A phenylalanine on a loop was the landmark of this binding site, offering an aromatic ring on a surface built mostly from helices. It belonged to the target, a transposase DDE domain-containing protein from Photobacterium, shown here as what may be a single domain.

Target sequence: MKQAASCYQAFFSAEDRFLNPHIVPGFEPDVIVDFIQSGLTLAGCYQSGTQMPNPLLQELFLRRVFFNLLQAINHRGHSRIFRRVCWDYLHCPLLALKKFYGNSEDGRRRFQRLQREIRQVQHSSGF

The binder was an antibody Fv with a heavy chain (HC) and a light chain (LC), each numbered sequentially.

Starting design: VH: QVQLQHSGGGLEQPGGSLRISCAASGFTVRSYKMSWVRQAPGKGLQWVSTIEAGVDVTHYADSVRGRFTVSRDTSKNMVYLQMNSLRVEDTALYYCVKEGYKFDFWGQGTLVTVSS VL: DIQMTQSPATLSVSPGETVTLSCRASQSVIKFLAWYRHKAGQAPMILVSGASSRASGAPARFSGSGYGTEFTLTITSLQSEDFAVYYCLQTLRYPFTFGQGTKVEVK

In silico complex, binder last:
Amino acid sequence: MKQAASCYQAFFSAEDRFLNPHIVPGFEPDVIVDFIQSGLTLAGCYQSGTQMPNPLLQELFLRRVFFNLLQAINHRGHSRIFRRVCWDYLHCPLLALKKFYGNSEDGRRRFQRLQREIRQVQHSSGF
Amino acid sequence: QVQLQHSGGGLEQPGGSLRISCAASGFTVRSYKMSWVRQAPGKGLQWVSTIEAGVDVTHYADSVRGRFTVSRDTSKNMVYLQMNSLRVEDTALYYCVKEGYKFDFWGQGTLVTVSS
Amino acid sequence: DIQMTQSPATLSVSPGETVTLSCRASQSVIKFLAWYRHKAGQAPMILVSGASSRASGAPARFSGSGYGTEFTLTITSLQSEDFAVYYCLQTLRYPFTFGQGTKVEVK
């Protein structure tokens, strides 16, 4: 309970800085890495084998990290460097979602949809 | 231009208290994770504590939880480690660390010695 | 807690050799892994972050690779300043944990 509350506070603070990277000029990659780490940590609070397992919330926060990175990659208002670092780290939430969805046919279909989202952003962003 | 300057180390008795400090320049401590790492004589590096960027959320190694408190003073751009109920095992060189993707900066360290 | 195991514990080599150091995590750390060189009397120096990204100021002879649970640091053409202790660190999950270190010493 206290651990989950701290994970939320850290994550929302990191997400706010990620969405407003001009606050930390010259250290923008640190903002991206903090966002990913705090989001994966929050999702991990709900992982099976923890005190509060919840697969719906685990998936929710993994997907939130993934799609925030995708949106940033496709956002022309961000610098090329910021977008490039987001692209280079995209596989972190992607592979966590691959493990979460597993090897069932339904899980593979859900993962394939994520891969299609990446290809669509790659075409529109030029990465 | 990033610098981390230590102060406050010394000798204490078991059960005593000590506060060590780290003054930062070249960046704002509130905007980054700040960590303490220590090395006991003849031992490897051990992570001690971290304070999160942007919020007063703190994390501790099991060996120090409940005895040590990490904090920061944004107006002075300082990070502190308050060490209570000191044990001989806490004897170490303590480093203040700014964690970052490409710019991970370490202070010079300050020695804390706990002996009767 | 995630345990980080480094091998070998000690490596005796001559200058100019190429060496590879290993780090294994007890659970996946994805790519949240850093490598440090620690010379006596100095603060640790970061060499690699994100498993494979060379840190600013780290010599080009250092390269990292790996993902998940298995990681390596390669030092090509070993220099005199490279005789030191090397640590890996995971920063995915608290508590953050270092490996026990690999000592690289002159033969």
């Amino acid at each position: 309970m206290k651990q989950a509350a701290s994970c939320y506070q850290a994550f929302f603070s990191a997400e706010d800085r990620f969405l407003n990277p001009h606050i930390v000029p010259g250290f923008e990659p640190d903002v991206i890495v903090d966002f990913i780490q705090s989001g994966l940590t929050l999702a991990g609070c709900y992982q099976s084998g923890t005190q509060m397992p919840n697969p719906l919330l685990q998936e929710l926060f993994l997907r939130r990290v993934f799609f925030n990175l995708l949106q940033a990659i496709n956002h022309r208002g961000h610098s090329r460097i910021f977008r490039r670092v987001c692209w280079d780290y995209l596989h972190c939430p992607l592979l966590a979602l691959k493990k979460f969805y597993g090897n069932s046919e339904d899980g593979r279909r859900r993962f394939q949809r994520l891969q299609r989202e990446i290809r669509q952003v790659q075409h529109s962003s030029g990465f | 231009q990033v610098q981390l300057q230590h102060s406050g180390g010394g000798l204490e008795q078991p059960g005593g208290s000590l506060r060590i400090s780290c003054a930062a320049s070249g960046f704002t401590v509130r905007s980054y994770k700040m960590s303490w790492v220590r090395q006991a004589p003849g031992k490897g590096l051990q992570w001690v504590s971290t304070i999160e960027a942007g919020v007063d959320v703190t994390h501790y190694a099991d060996s120090v939880r409940g005895r040590f408190t990490v904090s920061r003073d944004t107006s002075k751009n300082m990070v502190y480690l308050q060490m209570n109920s000191l044990r001989v095992e806490d004897t170490a060189l303590y480093y203040c660390v700014k964690e970052g993707y490409k710019f991970d900066f370490w202070g010079q360290g300050t020695l804390v010695t706990v002996s009767s | 807690d995630i345990q980080m195991t480094q091998s070998p514990a000690t490596l005796s080599v001559s200058p100019g050799e190429t060496v590879t150091l290993s780090c294994r995590a007890s659970q996946s750390v994805i790519k949240f892994l850093a490598w440090y060189r620690h010379k006596a009397g100095q603060a640790p120096m970061i060499l690699v972050s994100g498993a494979s990204s060379r840190a600013s100021g780290a010599p080009a002879r250092f390269s990292g690779s790996g993902y998940g649970t298995e990681f390596t640091l390669t030092i090509t053409s070993l220099q005199s300043e490279d005789f030191a202790v090397y640590y890996c660190l995971q920063t995915l999950r608290y508590p953050f944990t270092f490996g026990q270190g690999t000592k690289v010493e002159v033969k």

All structures and binding effects here were computed predictions, with no experimental measurements behind them. Each round made one mutation in the parent sequence, meaning the best design up to that point.

At the outset, the HC lay against target Phe27, Asp30 and the helix running from Ser6 to Ser13. The LC covered target residues around Gln37 and Cys92.

## Round 1: LC Ile30

LC I30D was predicted to destabilize the complex severely. This CDR-L1 isoleucine had packed against target Cys92, whereas the aspartate variant could not be placed on the target with confidence. A charge probably suited this nonpolar contact poorly, since burying a carboxylate means stripping away its water.

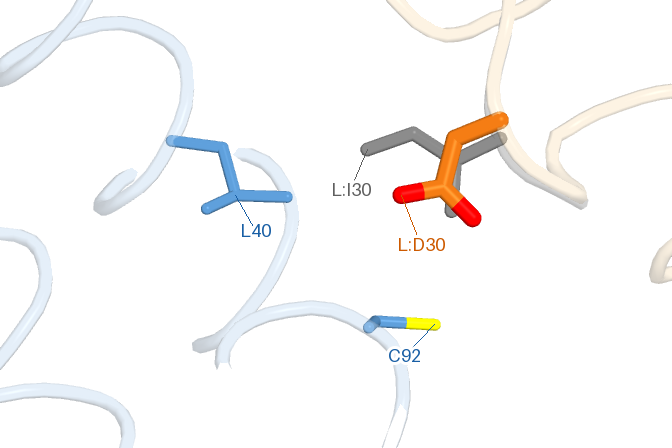
LC I30D laid onto the parent pose near target Leu40 and Cys92, with the old side chain gray, the new one orange and target residues blue. Each close-up shows one of several predicted models, with close polar atoms joined by dashes; only those that persist from model to model count as bonds in the text.

## Round 2: HC Ala53

With HC A53E, predicted binding was much weaker. The CDR-H2 alanine had only grazed target Ser13, Arg17 and Asp34, and glutamate left no reliable binding pose. Although Arg17 offered an opposite charge, the longer side chain may have been crowded or repelled by Asp34.

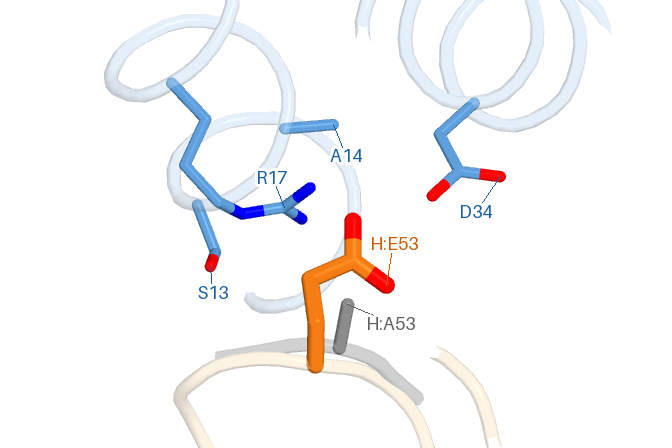
HC A53E laid onto the parent pose beside target Ser13, Arg17 and Asp34.

## Round 3: HC Gly100

HC G100H, in CDR-H3, was predicted to weaken binding. Glycine had brushed target Asp30, histidine packed against it, and HC Lys33 gained a salt bridge to target Asp34. These added contacts did not explain the loss. The loop may have needed the backbone freedom of glycine.

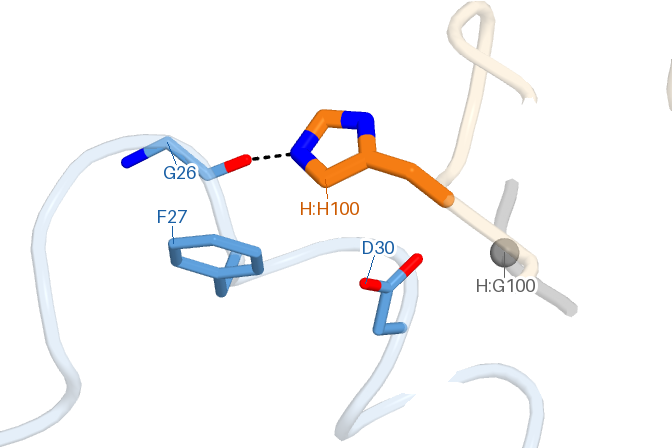
HC G100H with target Gly26, Phe27 and Asp30.

## Round 4: LC Phe32

Predicted binding fell sharply with LC F32H. The CDR-L1 phenylalanine had rested on target Ile36, Gln37, Leu40 and Cys92, but the histidine variant's position on the target was uncertain. A smaller, more polar ring was probably a poor match for this mostly hydrophobic patch.

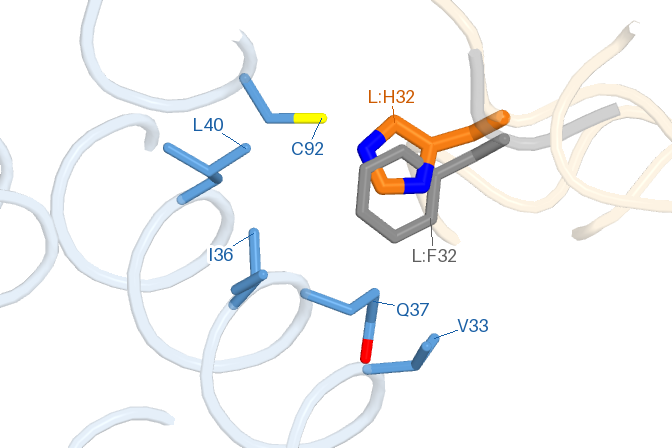
LC F32H laid onto the parent pose among target Val33, Ile36, Gln37, Leu40 and Cys92.

## Round 5: HC Ala53

HC A53L was predicted to weaken binding greatly. The light touch of alanine on target Ser13, Arg17 and Asp34 gave way to a complex that could not be modelled confidently. Since neutral leucine fared as badly as charged glutamate, limited space was the simplest inference.

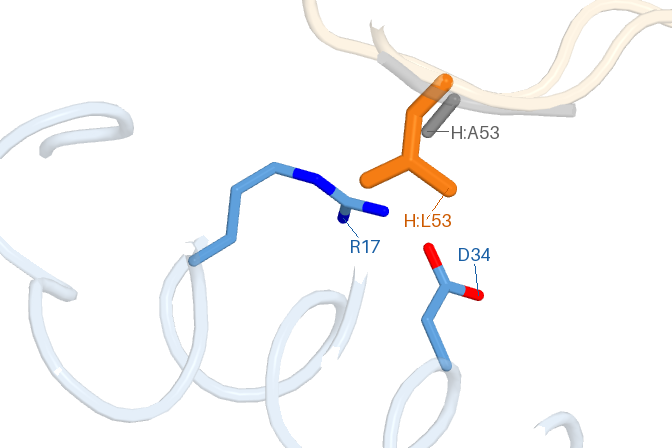
HC A53L laid onto the parent pose near target Arg17 and Asp34.

## Round 6: HC Phe103

The CDR-H3 mutation HC F103P was predicted to destabilize the complex. Phenylalanine had packed against target Phe27, while proline made no lasting contact, and LC Lys31 also lost its packing on target Cys92. Removing the aromatic pairing was a likely cause, though proline may also have distorted the loop.

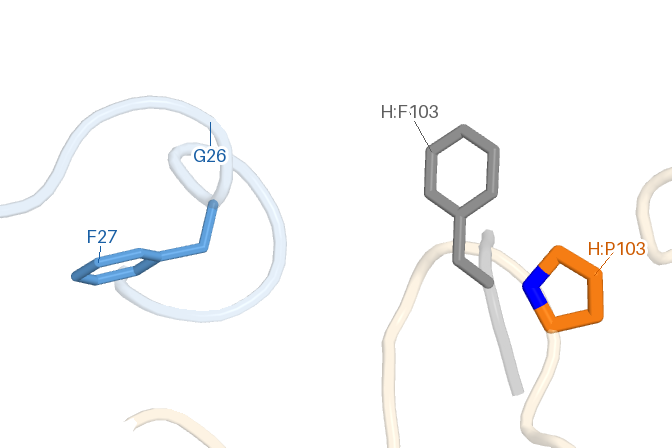
HC F103P beside target Gly26 and Phe27.

## Round 7: HC Lys98

For HC K98W, predicted binding was far weaker. This lysine at the base of CDR-H3 had no steady target contact in the parent sequence, and tryptophan yielded no trustworthy pose. The bulky ring may have disturbed the loop's footing, or the positive charge may have been useful near target Asp30.

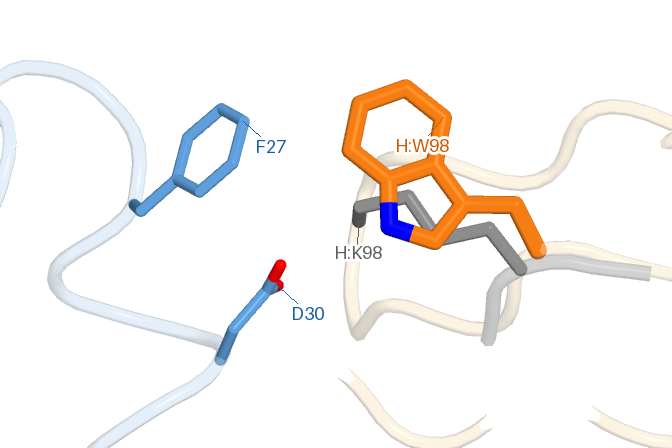
HC K98W near target Phe27 and Asp30.

## Round 8: HC Lys102

HC K102L left predicted binding essentially unchanged. Neither side chain engaged the target consistently, so leucine apparently found nothing to pack against at this CDR-H3 position. The starting design remained the parent sequence.

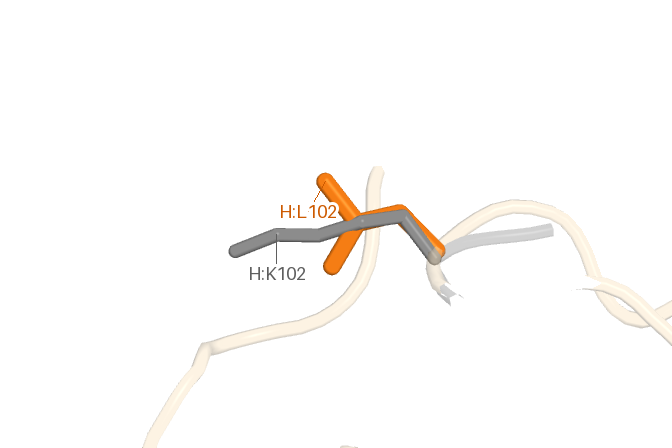
HC K102L, with no target residue close enough to be drawn.

## Round 9: LC Phe32

LC F32I was predicted to destabilize the complex badly. Phenylalanine had spanned target Ile36, Gln37, Leu40 and Cys92, yet isoleucine produced no dependable pose. Together with the histidine result, this suggested that the patch needed a ring both broad and nonpolar.

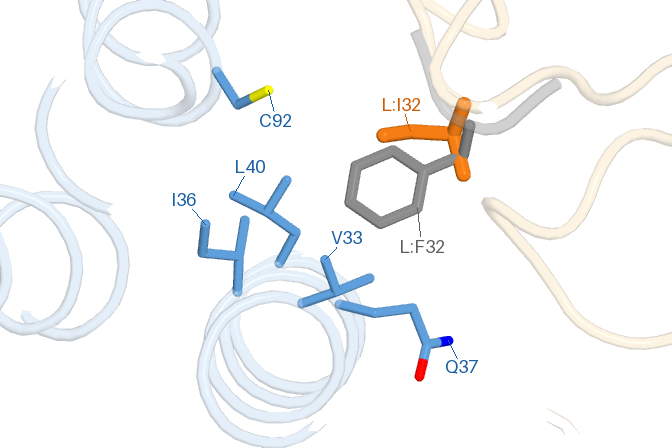
LC F32I laid onto the parent pose among target Val33, Ile36, Gln37, Leu40 and Cys92.

## Round 10: LC Ile30

With LC I30L, predicted binding was stronger, and the variant became the parent sequence. Leucine packed on target Cys92 just as isoleucine had, while LC Phe32 lost its packing on target Leu40. The contacts alone did not account for the gain. Leucine, which branches farther from the backbone, perhaps fitted more comfortably while keeping the position nonpolar.

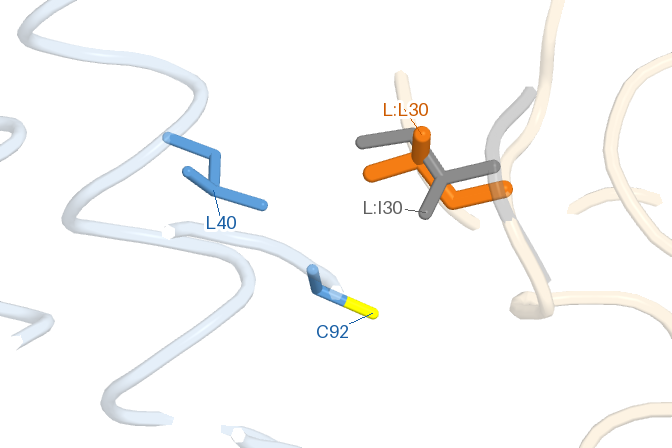
LC I30L beside target Leu40 and Cys92.

## Round 11: HC Tyr32

HC Y32F was predicted to strengthen binding and was carried forward. In the parent sequence, this CDR-H1 tyrosine had hydrogen-bonded to the backbone of target Phe27 and packed on Asp30. Phenylalanine gave up that bond and packed on both residues. Elsewhere, HC Val55 gained contact with target Gln9, and HC Val57 with target Ser6. Ring packing here was apparently worth more than the hydrogen bond.

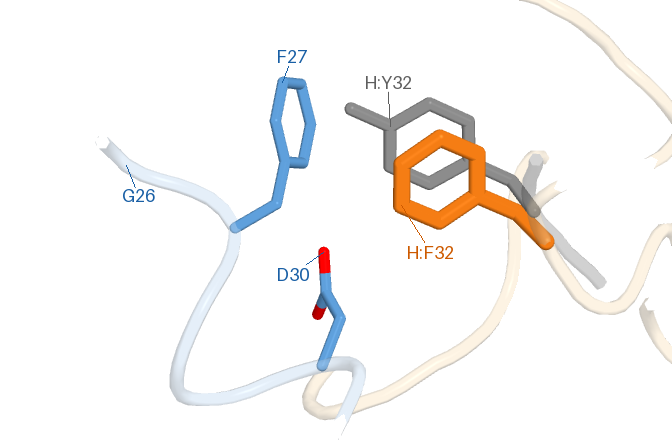
HC Y32F with target Gly26, Phe27 and Asp30.

## Round 12: LC Tyr94

LC Y94F made no appreciable difference to predicted binding and was not kept. Both rings only skimmed target Gln37 from CDR-L3, suggesting that the hydroxyl contributed little.

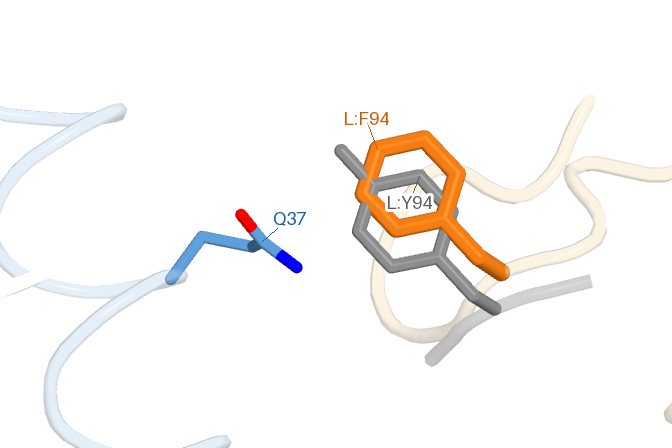
LC Y94F near target Gln37.

## Round 13: HC Glu99

HC E99P was predicted to stabilize the complex, and it joined the parent sequence. Glutamate had made no persistent target contact. Proline lightly touched target Asp30, and HC Lys33 began packing on target Asp34. Proline may have stiffened CDR-H3 in a useful shape, or the benefit may have come from removing a negative charge near an acidic surface.

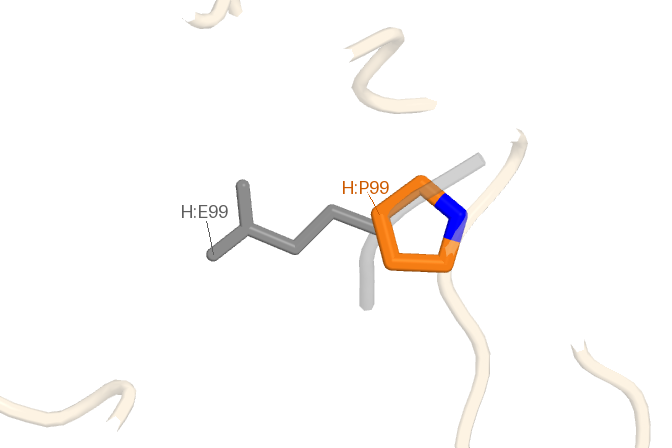
HC E99P, with no target residue near enough to be shown.

## Round 14: LC Tyr94

Repeated in the updated parent sequence, LC Y94F was again neutral for predicted binding. Either ring still made only glancing contact with target Gln37, and tyrosine stayed.

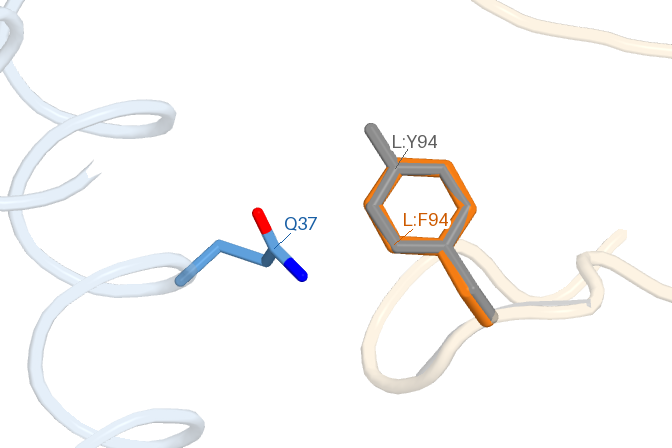
LC Y94F beside target Gln37.

## Round 15: HC Asp104

After HC D104S, predicted binding was stronger, so the serine was retained. Neither residue at this CDR-H3 position held a contact with the target, which left the gain without a direct explanation. Like E99P, the mutation removed a negative charge from the loop, possibly easing its approach to target Asp30 and Asp34.

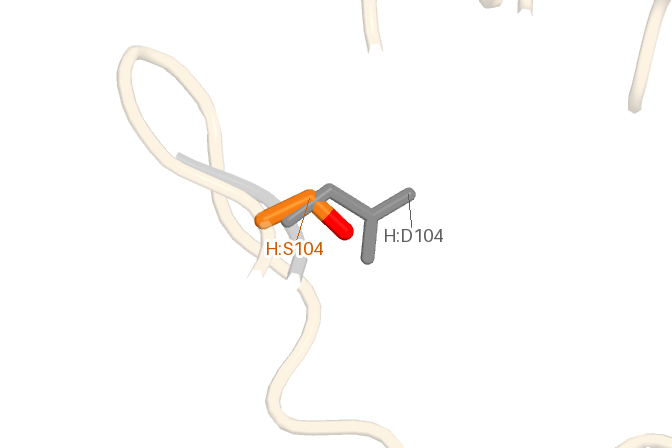
HC D104S, with no target residue within drawing range.

## Round 16: LC Arg93

Predicted binding held about level with LC R93I, and the parent sequence kept its arginine. Neither side chain at this CDR-L3 position made sustained contact with the target, so swapping charge for hydrophobic bulk seemed to matter little.

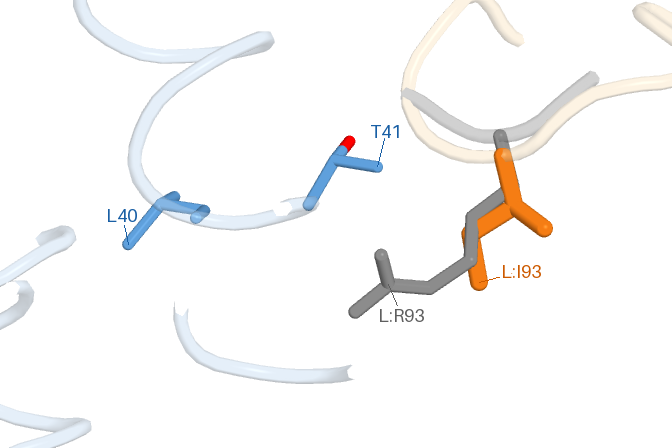
LC R93I near target Leu40 and Thr41.

## Round 17: LC Leu30

LC L30G was predicted to weaken binding, so leucine remained. Its packing on target Cys92 disappeared with glycine. Across the residues tried here, the pattern suggested that a nonpolar side chain helped, an empty space hurt, and a negative charge was especially costly.

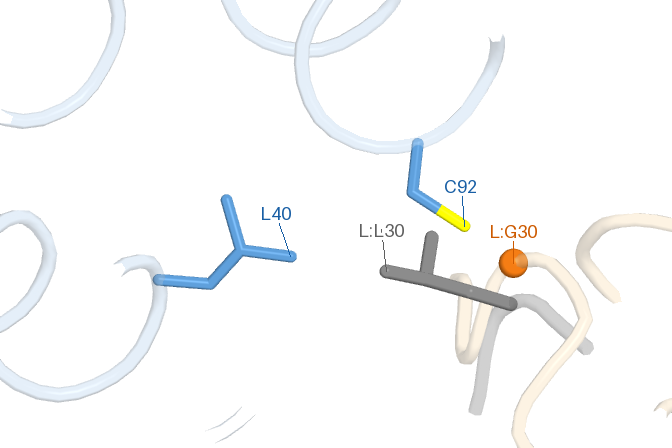
LC L30G beside target Leu40 and Cys92.

## The final design

The best design overall came from round 15 and combined LC I30L with HC Y32F, E99P and D104S. Its predicted binding was much stronger than that of the starting design, and its interface was modelled with confidence.

Final sequence: VH: QVQLQHSGGGLEQPGGSLRISCAASGFTVRSFKMSWVRQAPGKGLQWVSTIEAGVDVTHYADSVRGRFTVSRDTSKNMVYLQMNSLRVEDTALYYCVKPGYKFSFWGQGTLVTVSS VL: DIQMTQSPATLSVSPGETVTLSCRASQSVLKFLAWYRHKAGQAPMILVSGASSRASGAPARFSGSGYGTEFTLTITSLQSEDFAVYYCLQTLRYPFTFGQGTKVEVK

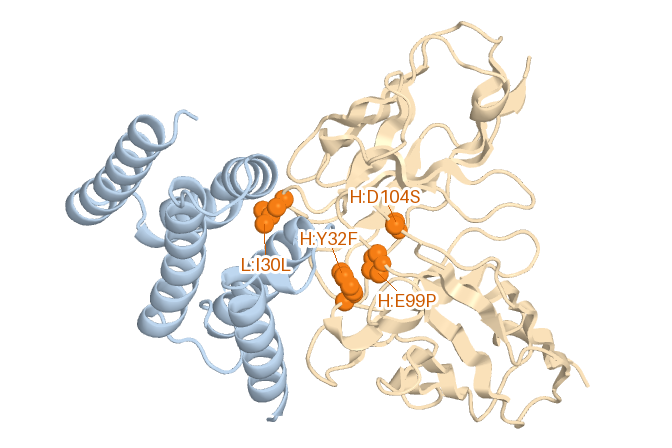
The whole final complex, with the target pale blue, the binder pale orange and side chains that differ from the start as orange spheres.

## What this target wanted

The predictions favored aromatic rings around target Phe27, supplied in the final model by HC Phe32, Phe103 and Phe105. HC Lys98 also packed there and formed a salt bridge to target Asp30, while HC Lys33 paired with target Asp34 and hydrogen-bonded to Gln37. HC Tyr101, never mutated, lay across target Pro29, Val33, Val85 and Tyr89 and made a backbone hydrogen bond to Asp30.

On the LC, the predictions favored leucine at position 30 against target Cys92. They also favored phenylalanine at position 32, which ended up on target Val33, Ile36, Gln37 and Tyr89.

Small residues were preferred at HC 100 and HC 53, where the alanine's backbone ultimately hydrogen-bonded to target Ser13. Proline at HC 99 and serine at HC 104 were favored over the original acidic residues, while the swaps at HC 102, LC 93 and LC 94 made little difference. The changes to avoid, by these predictions, were added bulk at HC 53, 98 or 100, aspartate or glycine at LC 30, and loss of the phenylalanine ring at LC 32 or HC 103.